# Antibody side chains at an arginine-centred site on bsr0601

A loop arginine of the UPF0434 protein bsr0601 lay against three aromatic rings and two acidic side chains of the antibody Fv examined here. Every structure and binding effect described below was predicted by computation, not measured.

Target sequence: MNAPTERPETSVDPKLLEILVCPLTKGPLEFDSAKQELISRSAKLAYPIRDGIPIMLPEEARKID

Starting Fv: VH: QVQLVQSGAEVKKPGASVKVSCKASGYTFTDDFLNWMRQAPGQGLEWMGWIDPDDGWKKYADKFQGRVTFTLDTSISTAYMELSRLRSDDTAVYYCARDEEDKGIPFAYWGQGTLVTVSS VL: DVVMTQSPLSLPVTLGQPASISCRSSQSLDPFGLPGTVHWYLQKPGQSPQLLIYKVSNRASGVPDRFSGSGSGTDFTLKISRVEAEDVGVYYCMQENQSPYTFGQGTKLEIK

Modelled complex:
């Protein structure tokens, strides 16, 4: 099971304080609540949210055509 | 400098269609998404959808799905919005606006607006 | 749809005095660590809207530093530290966190 984007909850890593953006383009993300995805328009990728946890890995994302 | 120039005002009867153009200059047309908004007289702004000029990928707000069509002519850096089966409550100023995608800025630059009046 | 509710809808202000405009979303705009992506636009009389503040607190190019934005979650605020005559118009907040992108109703700022 992938857990690469999940962060520990209380120890503040400076990276955890950064705004969540597309890992490929650094562009903004749009939440699609119906599909439980974070959409990167700039990368044309939909990153899945599994059990409330965004999986911010391009290889896990659905390609948008 | 970035400029979006829209077509002139239109008067339409209910049931007709209207096609508004938005000609871009001062930037590479395919670099950034274009959005369409409208504003009824004395009212607020309403988002209609966006189009990616790079490949024609588009999203329509659900309210307009089935009545609105976005198209492009990239050879003249122009986007079009067509709204069909017009009703009197479609009377509004229609705007195109360009994102600044690399900075995550929506609607960074706006056209001058196109008044569409629908009356019997 | 995310509903954006602005307060007040009408804002008469004396020249040189501060002004504050509230924008509240019907649901949180920062789930999953997303930034609260509220943007502010000013529509001056007879003009198209123009970008004022993006990503909650960033001033657009050419916007004076008397304008500031803040907020998170469901509550966002635009402040003008010292209102000038050129600030007259209708201010709109907008969210792009979820489709459809939605605007607040607008706040009309006038000099009294």
């Amino acid at each position: 099971m992938n857990a690469p984007t999940e962060r520990p909850e209380t120890s503040v890593d400076p990276k955890l304080l950064e705004i969540l953006v597309c890992p490929l383009t650094k562009g903004p993300l749009e939440f699609d609540s119906a599909k439980q995805e974070l959409i990167s328009r700039s990368a044309k990728l939909a990153y899945p949210i599994r059990d409330g946890i965004p999986i911010m890995l391009p290889e896990e994302a659905r390609k948008i055509d | 400098q970035v400029q979006l120039v829209q077509s002139g005002a239109e008067v339409k009867k209910p049931g007709a269609s209207v096609k508004v153009s938005c000609k871009a200059s001062g930037y590479t047309f395919t670099d950034d998404f274009l959005n369409w908004m409208r504003q009824a007289p004395g009212q607020g702004l309403e988002w209609m959808g966006w189009i990616d000029p790079d490949d024609g990928w588009k999203k329509y707000a659900d309210k307009f799905q089935g009545r609105v069509t976005f198209t492009l002519d990239t050879s003249i850096s122009t986007a079009y919005m067509e709204l069909s089966r017009l009703r009197s409550d479609d009377t509004a100023v229609y705007y195109c606006a360009r994102d600044e995608e690399d900075k995550g800025i929506p609607f960074a630059y706006w056209g001058q607006g196109t008044l569409v009046t629908v009356s019997s | 749809d995310v509903v954006m509710t602005q307060s007040p809808l009408s804002l008469p202000v004396t020249l040189g005095q501060p002004a504050s405009i509230s924008c509240r979303s019907s649901q949180s705009l920062d789930p999953f660590g997303l930034p609260g992506t509220v943007h502010w636009y000013l529509q001056k009389p007879g003009q198209s809207p123009q970008l004022l503040i993006y990503k909650v607190s960033n001033r657009a190019s050419g916007v004076p530093d008397r304008f500031s934005g803040s907020g998170s979650g469901t509550d966002f605020t635009l402040k003008i530290s010292r209102v000038e005559a050129e600030d007259v118009g209708v201010y709109y907040c907008m969210q792009e966190n979820q489709s459809p992108y939605t605007f607040g109703q607008g706040t009309k700022l006038e000099i009294k």

Numbering is sequential along each chain. That arginine, target Arg41, touched heavy-chain Phe33, Trp50 and Trp57 and formed salt bridges with heavy-chain Asp99 and Glu101, while target Lys44 paired with heavy-chain Asp52 and Asp55. Light-chain CDR-L1 covered a hydrophobic patch including target Leu20, Phe31 and Ile49, and CDR-L3 ran beside target Glu30 and Phe31. Each round altered the running best, initially this Fv, and was judged against it.

## Round 1: heavy-chain Phe33→Ile / light-chain Pro31→Leu

Predicted affinity fell with heavy-chain Phe33→Ile / light-chain Pro31→Leu, and the pair was dropped. The phenylalanine had rested on target Arg41, whereas the proline only grazed target Phe31. The variant could not be placed reliably, and neither change could be blamed individually.

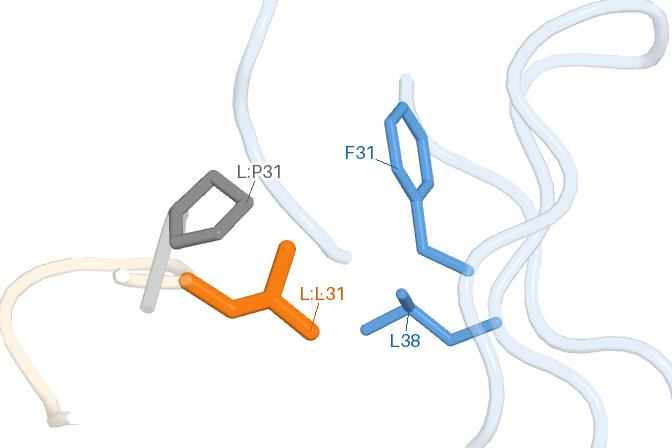
Light-chain Pro31→Leu is overlaid on the earlier pose, with the old side chain gray, the new one orange, and target Phe31 and Leu38 blue. In every panel, a dashed line is a polar contact in that particular model; the description keeps to bonds found in a majority of the models.

## Round 2: heavy-chain Asp55→Glu

Heavy-chain Asp55→Glu reduced predicted binding and was not kept. This CDR-H2 aspartate had formed a salt bridge with target Lys44. Glutamate retains the charge but adds a methylene, so reach may have mattered, although no dependable structure emerged to confirm it.

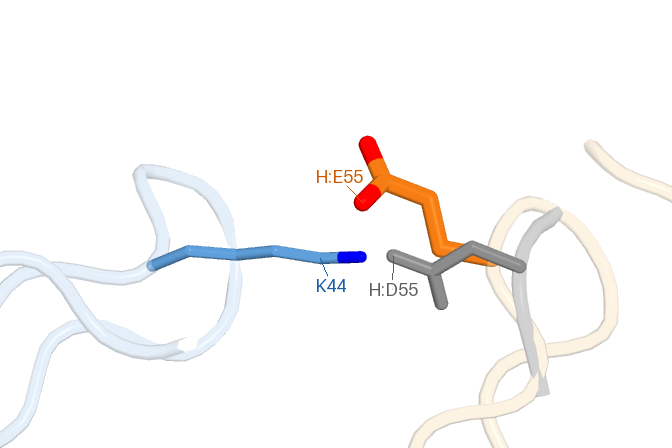
Heavy-chain Asp55→Glu is superimposed on the earlier pose beside target Lys44.

## Round 3: heavy-chain Phe33→Leu

With heavy-chain Phe33→Leu, the Fv was less likely to bind, by the model, and the start remained the running best. The variant's position was uncertain. Leucine is hydrophobic but lacks the aromatic face that this CDR-H1 residue had offered target Arg41, a plausible source of the loss.

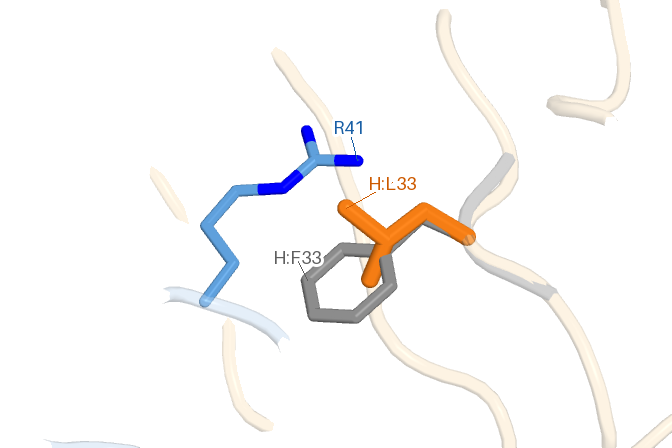
Heavy-chain Phe33→Leu is laid onto the earlier pose next to target Arg41.

## Round 4: light-chain Asn97→Trp / Ser99→Met

Light-chain Asn97→Trp / Ser99→Met was predicted to destabilize the complex and was set aside. The original CDR-L3 residues had made backbone hydrogen bonds to target Phe31 and Glu30, respectively. Larger side chains might have hindered that close approach, but no reliable pose resulted and their effects were not separated.

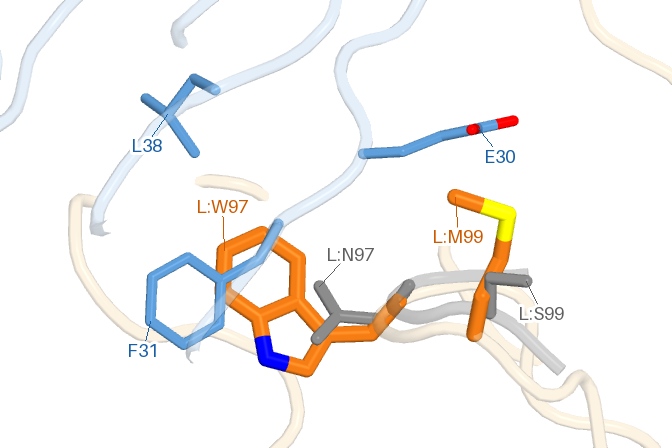
Light-chain Asn97→Trp / Ser99→Met appears with target Glu30, Phe31 and Leu38.

## Round 5: light-chain Glu96→Asn

Predicted affinity rose with light-chain Glu96→Asn, which entered the running best. Both residues made only marginal contact with target Glu30, so the contacts did not explain the gain. Removing a negative charge from CDR-L3 may have eased repulsion from that nearby carboxylate.

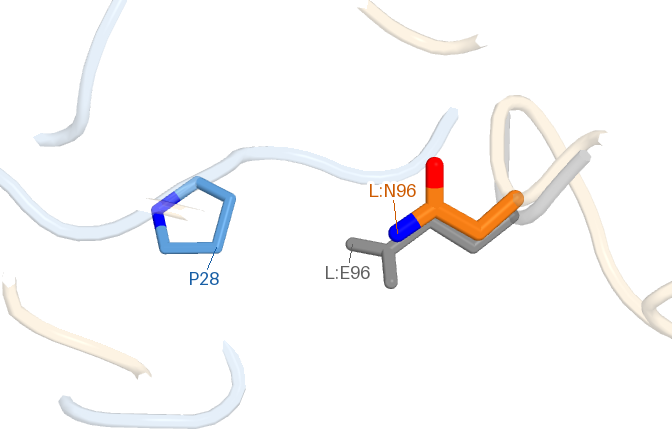
Light-chain Glu96→Asn is shown with target Pro28.

## Round 6: heavy-chain Phe33→Leu / light-chain Phe32→Leu

The modelled interface deteriorated sharply under heavy-chain Phe33→Leu / light-chain Phe32→Leu, and neither change was retained. The heavy-chain ring had met target Arg41, and the light-chain ring had nestled among target Phe31, Leu38, Ile49, Gly52 and Pro54. Packing may have suffered at both sites, but the variant had no trustworthy pose, and the light-chain change was never tested alone.

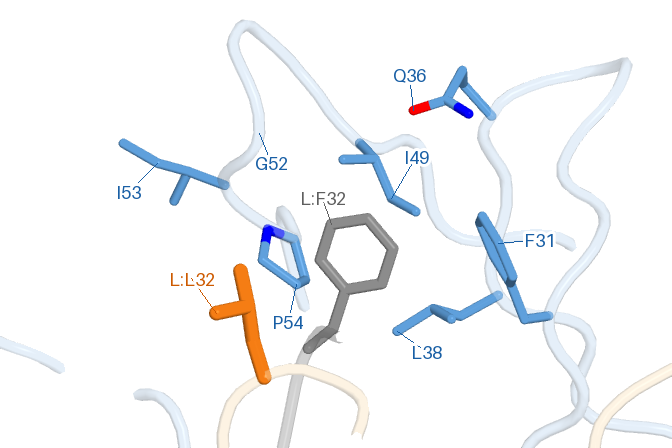
Light-chain Phe32→Leu is overlaid on the earlier pose among target Phe31, Gln36, Leu38, Ile49, Gly52, Ile53 and Pro54.

## Round 7: heavy-chain Asp55→Glu

Heavy-chain Asp55→Glu, now alongside light-chain Asn96, again lowered predicted affinity and was discarded. This time the glutamate could be located: it leaned against target Lys44 without forming the aspartate's salt bridge. The longer side chain apparently carried its charge out of pairing position.

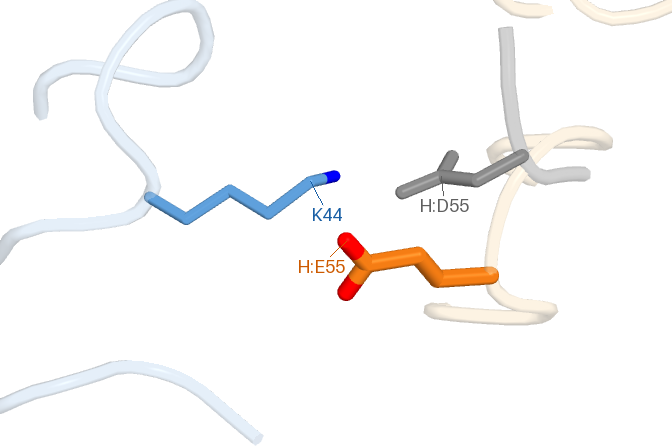
Heavy-chain Asp55→Glu is drawn beside target Lys44.

## Round 8: heavy-chain Phe33→Asp

Heavy-chain Phe33→Asp greatly reduced predicted binding and was rejected. The ring's packing against target Arg41 gave way to an uncertain pose. Although an acid might seem a natural partner for arginine, heavy-chain Asp99 and Glu101 already served that role, and a third probably could not replace a broad aromatic surface.

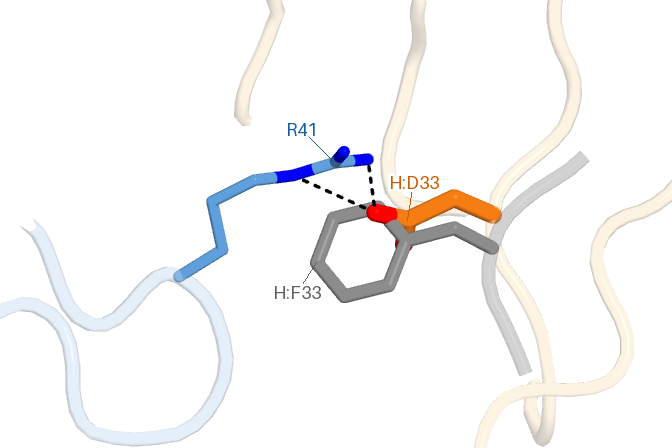
Heavy-chain Phe33→Asp appears next to target Arg41.

## Round 9: light-chain Asn97→Leu

Light-chain Asn97→Leu improved the modelled interface and was carried forward. Leucine preserved the hydrogen bond between its backbone and that of target Phe31, and also packed against that residue. Because a backbone bond needs no polar side chain, the position was presumably free to gain hydrophobic contact.

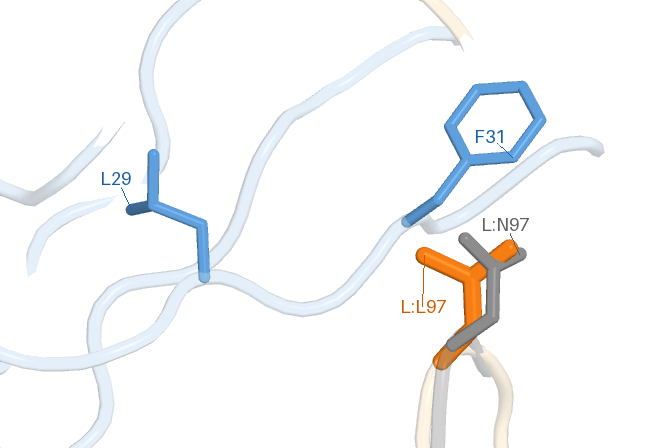
Light-chain Asn97→Leu is shown with target Leu29 and Phe31.

## Round 10: heavy-chain Phe33→Leu

On the updated running best, heavy-chain Phe33→Leu made predicted affinity fall steeply, so phenylalanine stayed. Once more, removing the ring beside target Arg41 left no credible placement. Since this change alone could be so costly, the large loss in round 6 need not have come from light-chain Phe32→Leu.

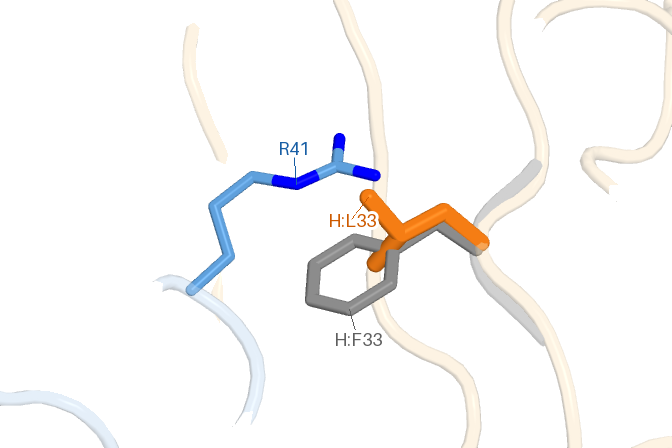
Heavy-chain Phe33→Leu is superimposed on the earlier pose with target Arg41.

## Round 11: light-chain Tyr101→Lys

Light-chain Tyr101→Lys left the Fv less likely to bind, by the model, and was not adopted. In the running best, this CDR-L3 tyrosine packed against target Glu30 and hydrogen-bonded to both it and target Arg41. Lysine held no lasting contact despite a charge complementary to the glutamate. New packing of heavy-chain Glu101 on target Pro28 evidently did not compensate.

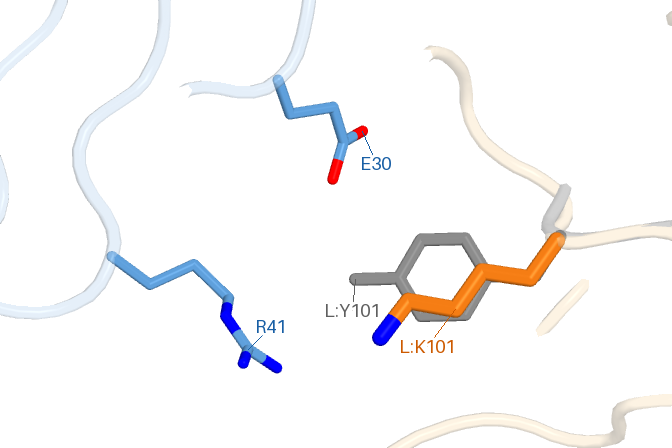
Light-chain Tyr101→Lys is drawn with target Glu30 and Arg41.

## Round 12: light-chain Tyr101→Phe

Predicted binding was reduced by light-chain Tyr101→Phe, and the running best stood. Without the hydroxyl, both hydrogen bonds vanished and the ring merely brushed target Glu30. That glutamate gained a salt bridge from heavy-chain Lys59 and a backbone hydrogen bond from light-chain Ser99, while heavy-chain Glu101 met target Pro28. The hydroxyl seemed to outweigh these additions.

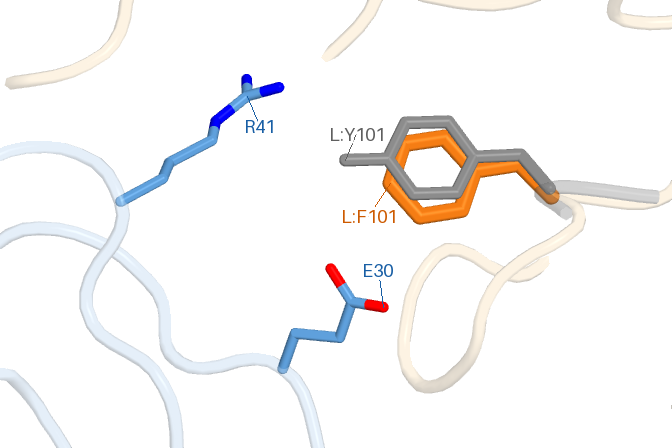
Light-chain Tyr101→Phe appears beside target Glu30 and Arg41.

## Round 13: heavy-chain Phe33→Asn

Heavy-chain Phe33→Asn was predicted to destabilize the complex severely and was dropped. The contact with target Arg41 was replaced by no well-defined arrangement. Aliphatic, acidic and neutral polar substitutes had now all fared poorly, consistent with a cation–π attraction between the arginine and the ring.

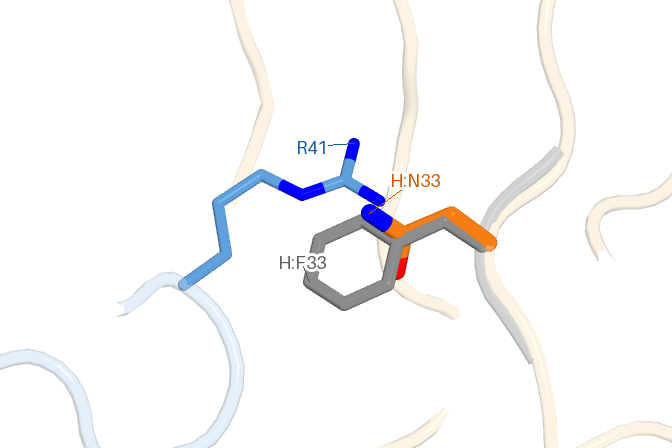
Heavy-chain Phe33→Asn is laid onto the earlier pose near target Arg41.

## Round 14: heavy-chain Glu101→Leu / Asp102→Leu

Heavy-chain Glu101→Leu / Asp102→Leu was predicted to stabilize the complex, and both changes joined the running best. In CDR-H3, Leu101 exchanged a salt bridge with target Arg41 for packing against target Pro28, Arg41 and Ser42. Heavy-chain position 102, formerly without a stable contact, now lightly touched target Thr25, Gly27 and Ser42. Heavy-chain Asp52 also regained its salt bridge to target Lys44, which had lapsed since the start. Nonpolar cover may have suited these target loops better than extra charge, though this round could not divide the credit.

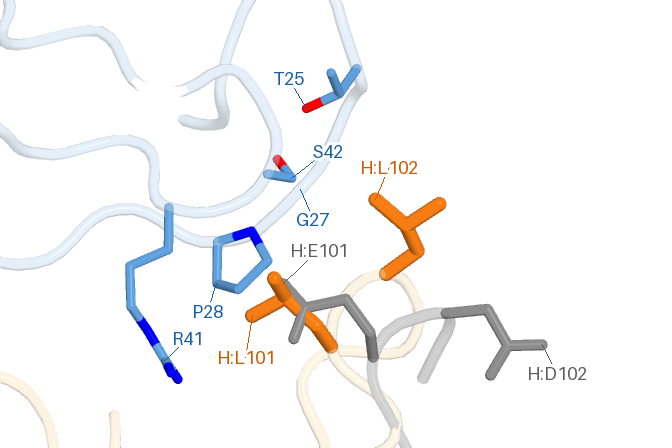
Heavy-chain Glu101→Leu / Asp102→Leu is shown among target Thr25, Gly27, Pro28, Arg41 and Ser42.

## Round 15: heavy-chain Leu102→Asp / light-chain Tyr101→Phe

Predicted affinity fell markedly with heavy-chain Leu102→Asp / light-chain Tyr101→Phe, and the pair was discarded. Aspartate lost the leucine's glancing contacts. Phenylalanine still lay against target Glu30 but made no hydrogen bond to it or target Arg41, although light-chain Ser99 gained bonds to the glutamate. The loss exceeded that of round 12, hinting that heavy-chain Leu102 contributed, but the backgrounds differed.

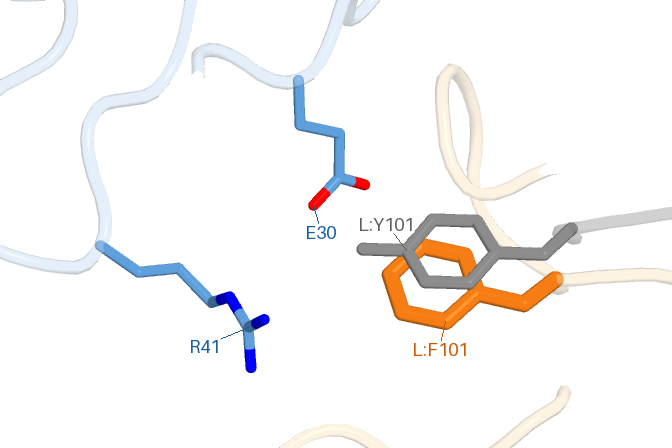
Light-chain Tyr101→Phe is pictured with target Glu30 and Arg41.

## Round 16: light-chain Gly33→Gln

The modelled interface deteriorated with light-chain Gly33→Gln, so glycine was retained. Its backbone had hydrogen-bonded to the backbone of target Leu20, whereas glutamine only skimmed target Glu18, Ile19 and Leu20. Glycine's small size and conformational freedom probably let CDR-L1 approach closely enough to bond.

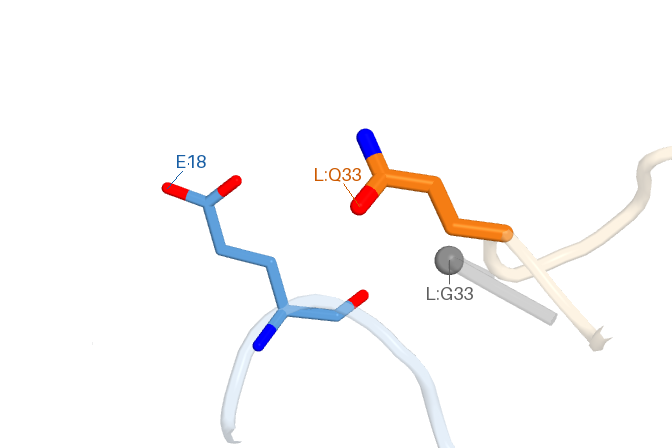
Light-chain Gly33→Gln is drawn near target Glu18.

## Round 17: light-chain Tyr101→Leu

By the model, light-chain Tyr101→Leu made binding far less likely, and it was not kept. Leucine sustained no target contact, forfeiting the packing on target Glu30 and the hydrogen bonds to it and target Arg41. It presumably lacked both the reach and the polar tip required.

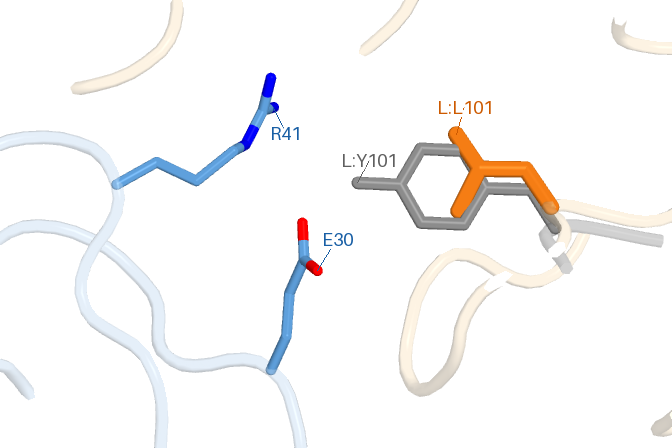
Light-chain Tyr101→Leu appears with target Glu30 and Arg41.

## Round 18: light-chain Gly33→Trp

Light-chain Gly33→Trp strongly reduced predicted binding and was rejected. Tryptophan pressed against target Leu20 and Pro54, but the backbone hydrogen bond disappeared and the Fv shifted. Neighbouring light-chain Phe32 lost its packing on target Phe31, Ile49 and Pro54, suggesting that the bulky indole had displaced a better-fitting ring.

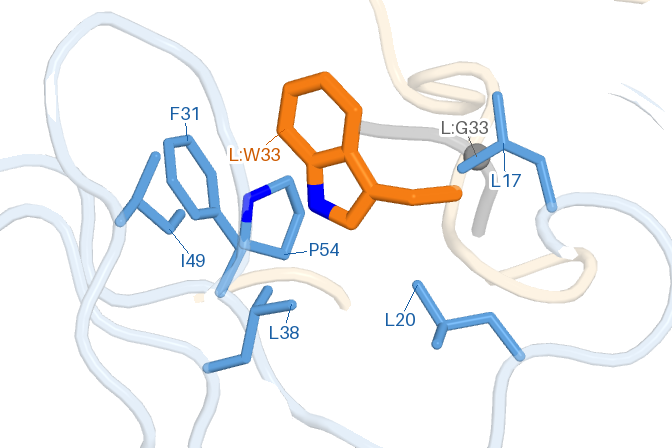
Light-chain Gly33→Trp is shown among target Leu17, Leu20, Phe31, Leu38, Ile49 and Pro54.

## Heavy-chain Glu101→Leu / Asp102→Leu with light-chain Glu96→Asn / Asn97→Leu

The best design overall was that of round 14, which included the changes from rounds 5 and 9. Its predicted binding was much improved over the start, and its interface was modelled with confidence.

Final Fv: VH: QVQLVQSGAEVKKPGASVKVSCKASGYTFTDDFLNWMRQAPGQGLEWMGWIDPDDGWKKYADKFQGRVTFTLDTSISTAYMELSRLRSDDTAVYYCARDELLKGIPFAYWGQGTLVTVSS VL: DVVMTQSPLSLPVTLGQPASISCRSSQSLDPFGLPGTVHWYLQKPGQSPQLLIYKVSNRASGVPDRFSGSGSGTDFTLKISRVEAEDVGVYYCMQNLQSPYTFGQGTKLEIK

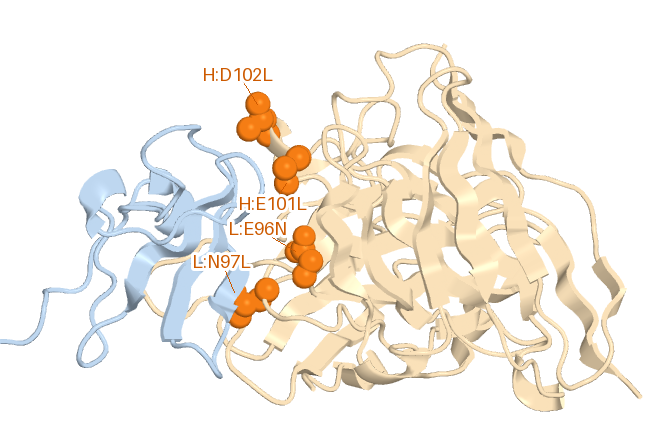
The final complex is shown with the target pale blue, the Fv pale orange, and side chains differing from the start as orange spheres.

Around target Arg41, the predictions favored an aromatic ring at heavy-chain position 33 and a tyrosine at light-chain position 101, whose hydroxyl could link the arginine with target Glu30. At target Lys44 they preferred the short acid of heavy-chain Asp55. Heavy-chain Trp50, Asp52, Trp57 and Asp99 completed this region, and light-chain Phe32, Leu34 and Pro35 covered the hydrophobic patch, though none of these was varied alone.

The predictions also favored leucines at heavy-chain positions 101 and 102 over two acids, a neutral residue at light-chain position 96, leucine at light-chain position 97 against target Phe31, and glycine at light-chain position 33 against target Leu20. They argued against removing the rings beside the arginine, giving up the tyrosine hydroxyl, lengthening heavy-chain Asp55, or adding bulk where CDR-L1 met the target backbone.